Mutations in a nanobody modelled against a Paracoccus helix-turn-helix regulator

An aspartate projects its negative charge from a helix of the helix-turn-helix transcriptional regulator of Paracoccus pantotrophus, close to leucines and alanines. This protein was the target for a 113-residue nanobody. All structures and binding effects described here were inferred by computation, not observed.

Target sequence: MKLRAIRESKGLSQAQLGELIGKDQATVQRAETMHKSAKLETYIACADALGVELSDIFTESRSDEEALLVIAYRSASSAARSRVLANLSEAEALPTEDDSRAKKADKGLGG

Starting nanobody sequence: QVQLQESGGGLVQPGGSLRLSCAASGTDFEINIMGWYRQAPGKERELVASINSKGTGHYAESVEGRFTISRDNVKNTLYLQMNSLKPEDTAMYYCRDVRHNSWGQGTQVTVSS

Predicted complex (target, then binder):
């Protein structure tokens, strides 16, 4: 479920998305948590308002970062897509780090 | 600072047409979800149309088929083409940058019967 990640990537609060679809914040919250009362129409309306496909919301096999990357790529110009693919090809062999130093930073220092 | 300036309102006969414009500055316009809202006297402000970053418009049921939202990302301008206007379309019309919760000052549309 990627609705929250997609909404946040567009800088919208739950209330703001609710307003775009004629619903309140609680309706969006129930959709984001896949509450049993959430209706398919709500997910369709969210997808339309956010400019994404319904399948982008319901992907379980992707991380949030991967889902947002795919959406951004589909929205990009042909030239921008080509630049992204070139950059990723160049960076293909990035080393995998054991993040023991980064893990210490995450535990208490930030930044 | 996001700044939004509406224009193009006025007095029009039923069945007539108007085109509203909203000039945006201080924002990354082309990635924003933009909206047109309206408020009639004694009523709550309501969404009329929104447009996503892909340029796809979405409309309130009451205006679908009559109104068209569009955007010009070169001029950072949002448009609302209003056709087949009815007296019930009479309202103050507002442009909104939804992400930043920013509003214009409004432009009056009056459809006289």
């Amino acid at each position: 479920m990627k609705l929250r990640a997609i909404r946040e990537s567009k800088g919208l609060s739950q209330a703001q998305l609710g307003e775009l679809i004629g619903k309140d914040q609680a309706t969006v919250q129930r959709a984001e948590t896949m509450h049993k009362s959430a209706k398919l129409e709500t997910y369709i309306a969210c997808a339309d308002a956010l400019g994404v496909e319904l399948s982008d919301i319901f992907t379980e096999s992707r991380s949030d970062e991967e889902a947002l990357l795919v959406i951004a790529y589909r929205s990009a110009s042909s030239a921008a897509r080509s630049r992204v693919l070139a950059n990723l090809s160049e960076a293909e062999a990035l080393p995998t780090e054991d993040d023991s130093r980064a893990k210490k930073a995450d535990k208490g220092l930030g930044g | 600072q996001v700044q939004l300036q509406e224009s193009g309102g006025g007095l029009v006969q039923p069945g007539g047409s108007l085109r509203l414009s909203c000039a945006a500055s201080g924002t990354d316009f082309e990635i924003n979800i933009m909206g047109w809202y309206r408020q009639a006297p004694g009523k709550e402000r309501e969404l009329v149309a929104s447009i996503n970053s892909k340029g796809t418009g979405h409309y309130a049921e009451s205006v679908e088929g009559r109104f068209t939202i569009s955007r010009d990302n070169v001029k950072n301008t949002l448009y609302l083409q209003m056709n087949s206007l009815k007296p019930e379309d009479t309202a103050m019309y507002y442009c909104r940058d939804v992400r930043h919760n920013s509003w214009g000052q409004g432009t009056q549309v009056t459809v006289s019967s």

Numbering is sequential along each chain, not by an antibody scheme. All mutations were in the nanobody, and each variant was made from and compared with the current lead, initially the starting design.

The first variant, K54E in CDR2, was expected to be a weaker binder and was set aside. It reversed a charge, but neither design could be placed reliably on the target, so no contact explained the difference.

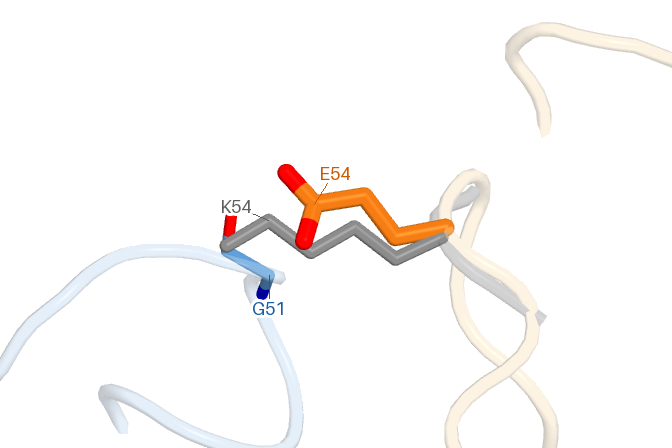
K54E near target G51, with the old binder laid onto the new pose; in close-ups the old side chain is gray, the new one orange and target residues blue. In every panel, a dashed line is a polar contact in that particular model; the text goes by what most predictions agree on, which may be fewer bonds.

H58R, also in CDR2, was expected to give a much stronger binder and became the current lead. Where the histidine design had lacked a defined binding mode, R58 formed a salt bridge with target D48, hydrogen-bonded to the backbone of target L20 and lay against target D48 and A49. Arginine's long arm and flat, charged tip probably suited a spot offering both a carboxylate and a backbone carbonyl.

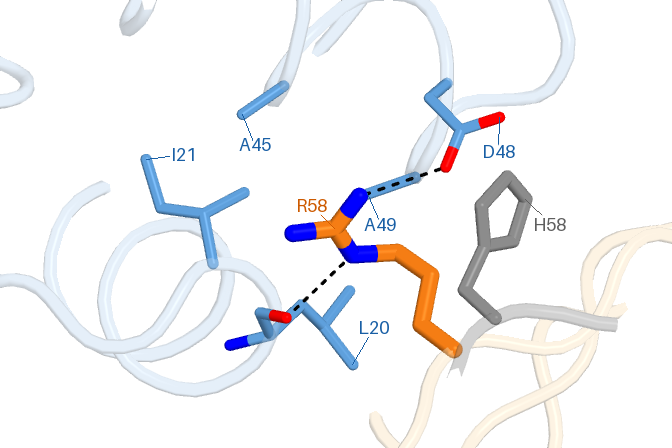
H58R with target L20, D48 and A49.

With R58I and the CDR3 mutation V98Y, a much weaker binder was expected. I58 still touched target A49 but could make neither the salt bridge nor the hydrogen bond. Y98 kept contact with target L12 while losing valine's contact with target L20 and its backbone hydrogen bond to target Q16. Either mutation could have been responsible, and neither was kept.

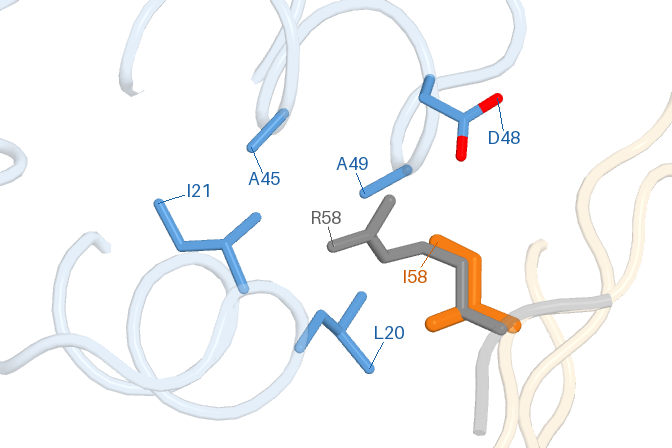
R58I with target L20, D48 and A49.

K54R with R99S in CDR3 left expected binding about the same, and the current lead stood. R54 retained lysine's contacts with target G51 and added a salt bridge to target E53. S99 exchanged arginine's contacts with target G11 and Q16 for a hydrogen bond to the target K10 backbone, and binder V98 lost its bond to Q16. Gains and losses may have cancelled.

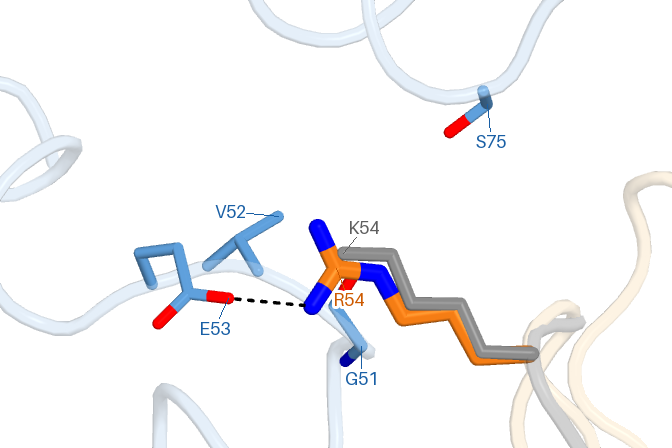
K54R with target G51, E53 and S75.

The variant combining I33M in CDR1, N52L and S53E in CDR2, and R99K was expected to bind more weakly and was dropped. Binder E53 gained a salt bridge with target K10, whose backbone bonded to K99, while M33 traded target L50 for L12. However, L52 could not reproduce asparagine's hydrogen bond to the target D48 backbone, and binder R58 lost its bond to target L20. These losses may have outweighed the gains, though no mutation was isolated.

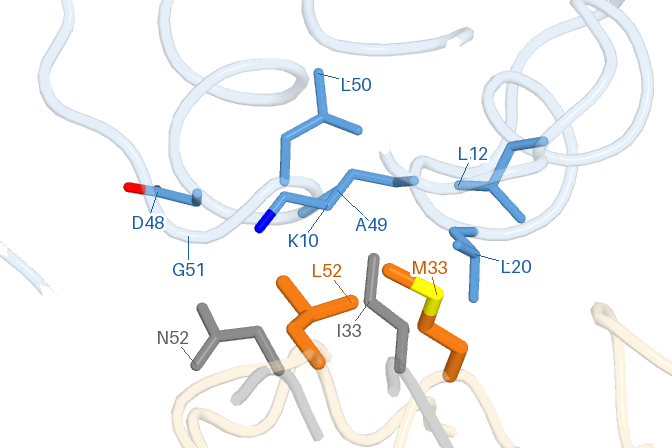
N52L and I33M with target L12, L20, D48 and L50.

R58K alone was expected to produce a far weaker binder and was not retained. Although the charge was conserved, the model no longer settled on a binding mode. Positive charge was apparently insufficient: lysine's single amino group probably could not span target D48 and the L20 backbone as arginine's broad guanidinium group had.

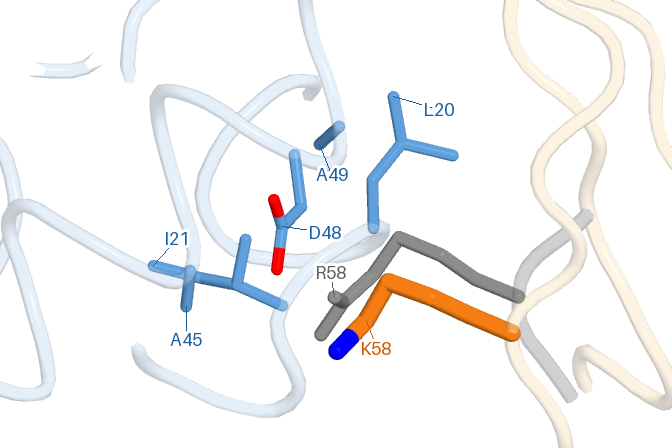
R58K with target L20, D48 and A49.

For R99S alone, expected binding was essentially unchanged, as was the current lead. Serine again bonded to the target K10 backbone in place of the contacts with target G11 and Q16. The earlier bond to Q16 had used the binder's main chain, suggesting that the arginine side chain contributed little.

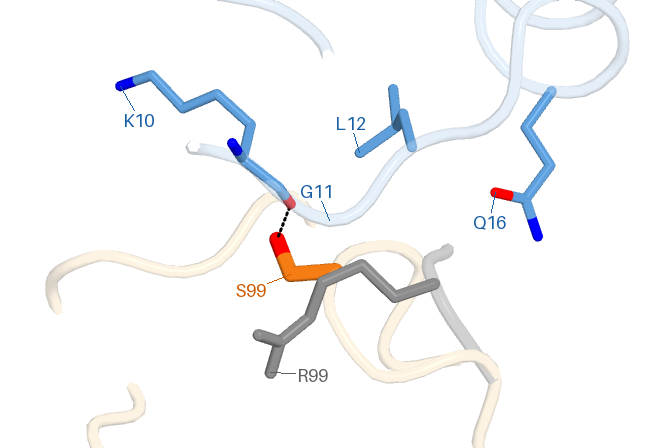
R99S with target K10, G11 and Q16.

N52S, T56Y in CDR2, V98E and R99D together were expected to make a much weaker binder, and all were discarded. No reliable complex emerged. Placing a carboxylate where V98 had met target L12 and L20 was a plausible cause, as was shortening N52, but the effects could not be separated.

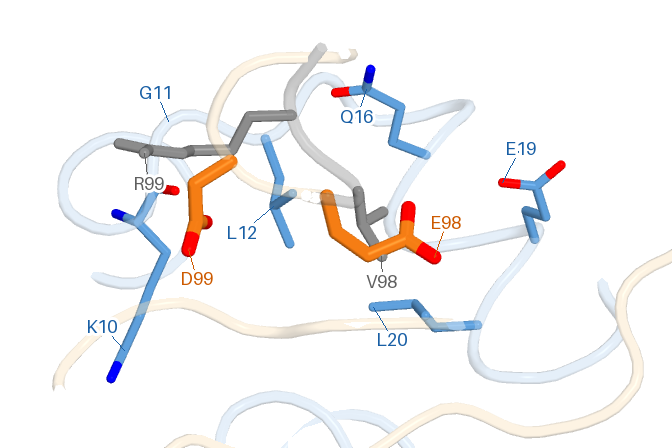
R99D and V98E near target L12, Q16 and L20, with the variant laid onto the earlier design's pose.

The variant carrying S53D, K54R, R99S and the CDR3 mutation N101T was expected to be a stronger binder and became the current lead. Serine 53 had only grazed target K10, whereas D53 formed a salt bridge with it. R54 paired with target E53, S99 preserved the contacts with target G11 and Q16, and T101 made no lasting contact. Since K54R with R99S had been neutral, the new pairing with K10 was the likeliest explanation, although S53D was not tested alone.

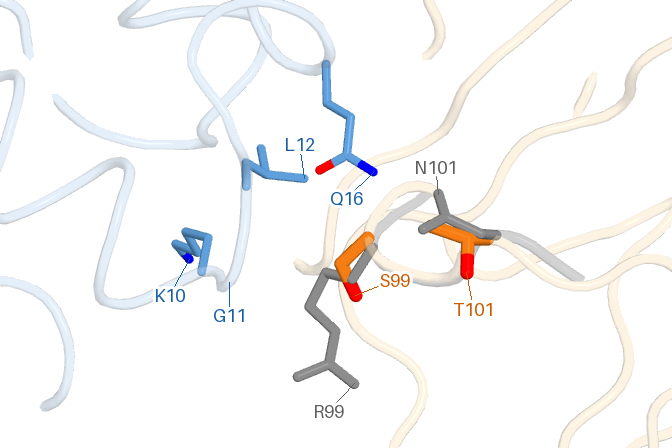
R99S and N101T with target K10, G11 and Q16.

A much weaker binder was expected from I33L with D53E, and the pair was rejected. Glutamate maintained the salt bridge to target K10, but L33 lay against target K10 and L12 instead of isoleucine's partners, L20 and L50. This suggested that side-chain branching mattered in the hydrophobic patch, though the longer acid could also have contributed.

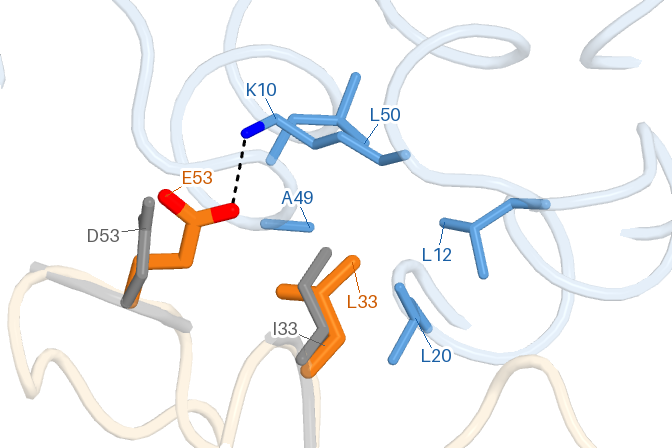
I33L and D53E with target K10, L12, L20 and L50.

N32F in CDR1 with V98N was expected to bind far more weakly and was not pursued. The nanobody could no longer be positioned with confidence. N32 had made no persistent contact, whereas V98 had covered target L12 and L20, so a polar amide at 98 was the more obvious suspect; the bulk of F32 could not be excluded.

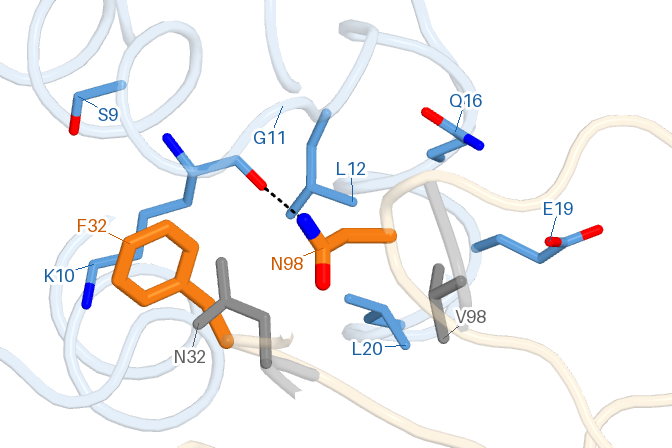
V98N and N32F with target K10, L12 and L20.

Combining N32S, D53N, R58G and V98I gave what was expected to be a much weaker binder, so the current lead stayed. The binding mode was again unresolved. The charges that had paired with target K10 and D48 were both gone, which could account for the result and prevented any judgement of the milder mutations at 32 and 98.

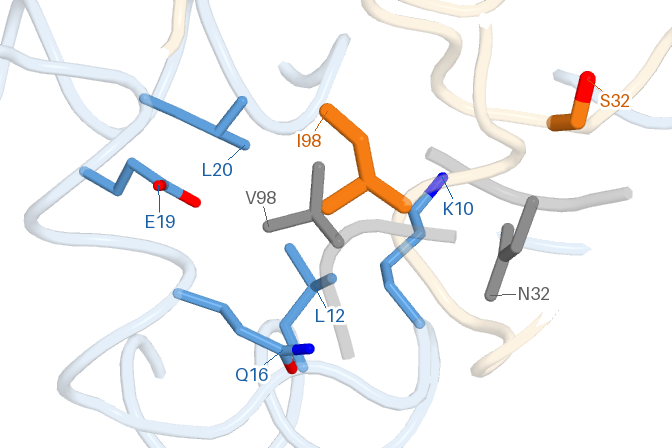
V98I and N32S with target K10, L12 and L20.

R54I was expected to bind about as well as the current lead and did not replace it. Isoleucine stayed against target G51 but gave up the salt bridge with target E53, implying that this ion pair added little.

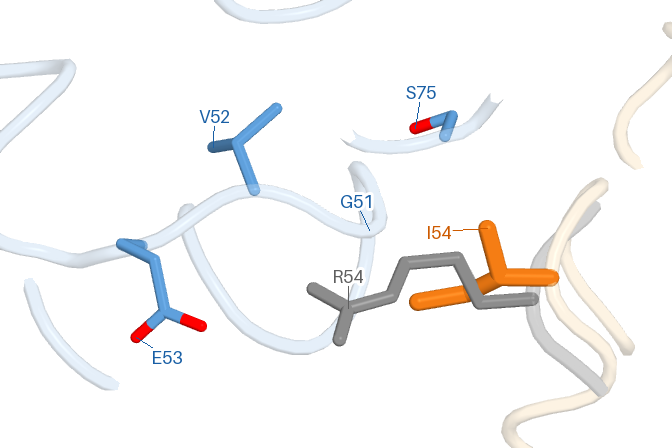
R54I with target G51 and E53.

N52D was expected to yield a far weaker binder and was set aside. Aspartate touched target G51 but lost asparagine's hydrogen bond to the target D48 backbone. Binder R58 also lost its contacts with target L20 and I21, and a new salt bridge between binder R96 and target E19 did not compensate. Replacing a hydrogen-bond donor with a negative charge near D48 probably unsettled this part of the interface.

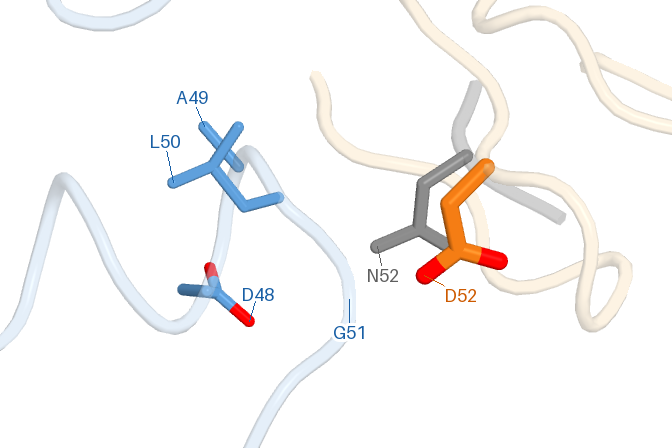
N52D with target D48, A49 and G51.

With S99K and H100D in CDR3, the nanobody was expected to be a stronger binder, and this variant became the current lead. K99 kept serine's contacts with target G11 and Q16. Histidine had only brushed Q16, whereas D100 hydrogen-bonded to it through the main chain. A better-seated loop may have explained the gain, despite reduced contact between binder Y37 and target E19, but neither mutation could be credited alone.

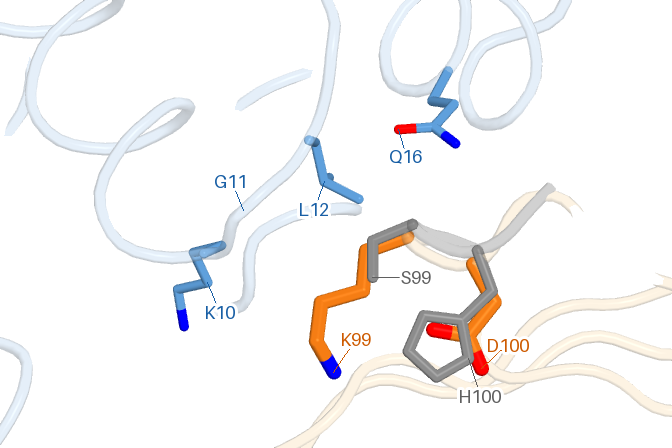
S99K and H100D with target G11, L12 and Q16.

R54Y was expected to be a much weaker binder and was not kept. Arginine had hydrogen-bonded to the target G51 backbone, despite lying near the like-charged target R74. Tyrosine lost that bond and rested against target G51 and S75, while binder D53 lost a hydrogen bond to S75. Because isoleucine had been tolerated earlier, crowding by the ring seemed a better explanation than loss of charge.

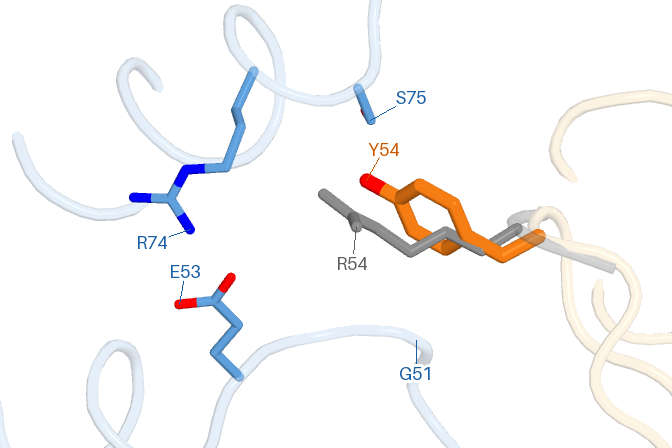
R54Y with target G51, R74 and S75.

For D53S, R54K, R58Y and K99R together, far weaker binding was expected, and the current lead was retained. No dependable arrangement was found. Lysine at 54 and arginine at 99 had both appeared in a well-placed design, so removal of the salt bridges to target K10 and D48 was the more probable cause.

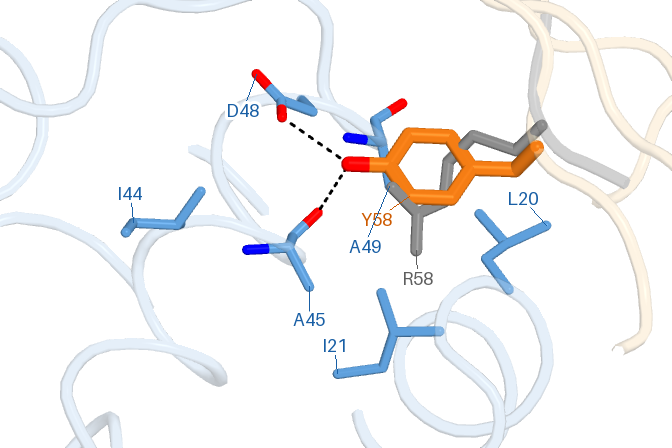
R58Y with target L20, D48 and A49.

V98P with T101S was expected to make a much weaker binder and was discarded. P98 preserved valine's contacts, and S101 had no stable partner where threonine had skimmed target Q16. However, binder K99 and D100 lost their backbone bonds to Q16, and D53 its bond to target S75. Proline's constrained backbone may have distorted CDR3, although it was not tested separately.

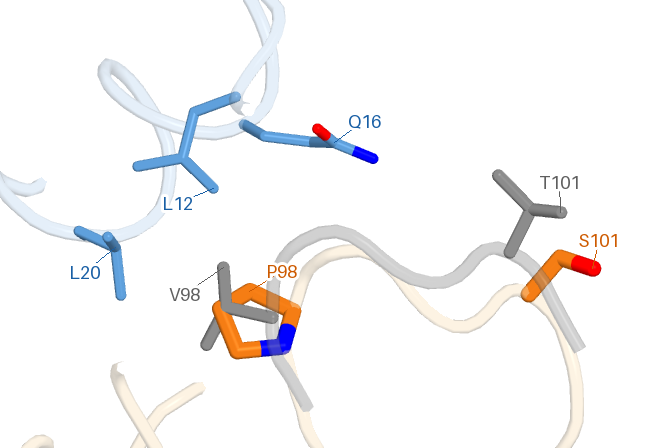
V98P and T101S with target L12, Q16 and L20.

The best design overall was the lead obtained with S99K and H100D. It differed from the start by S53D, K54R, H58R, R99K, H100D and N101T and was expected to be a much stronger binder, although its predicted interface was only moderately confident.

Final nanobody sequence: QVQLQESGGGLVQPGGSLRLSCAASGTDFEINIMGWYRQAPGKERELVASINDRGTGRYAESVEGRFTISRDNVKNTLYLQMNSLKPEDTAMYYCRDVKDTSWGQGTQVTVSS

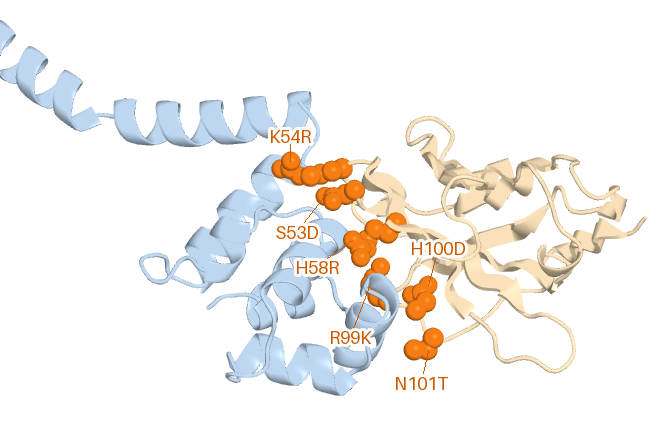
The whole final complex, with the target pale blue, the binder pale orange and side chains that differ from the start as orange spheres.

For this target, the predictions favored above all an arginine at binder position 58, linking target D48 to the L20 backbone, with a neutral asparagine donor at 52 for the D48 backbone. Less directly, they favored aspartate at 53 opposite target K10, branched hydrophobic I33 and V98 over target L12, L20 and L50, and a CDR3 backbone able to bond to target Q16, here with K99 and D100. Framework Y37 and L47 completed the modelled interface at target E19 and L20. Position 54 tolerated lysine, arginine or isoleucine, and 99 was also permissive. The predictions argued against replacing R58, even with lysine, against aspartate at 52, and against tyrosine or, less certainly, glutamate at 54. Polar, aromatic or proline residues at 98 also appeared unfavorable, though they were seen only alongside other mutations.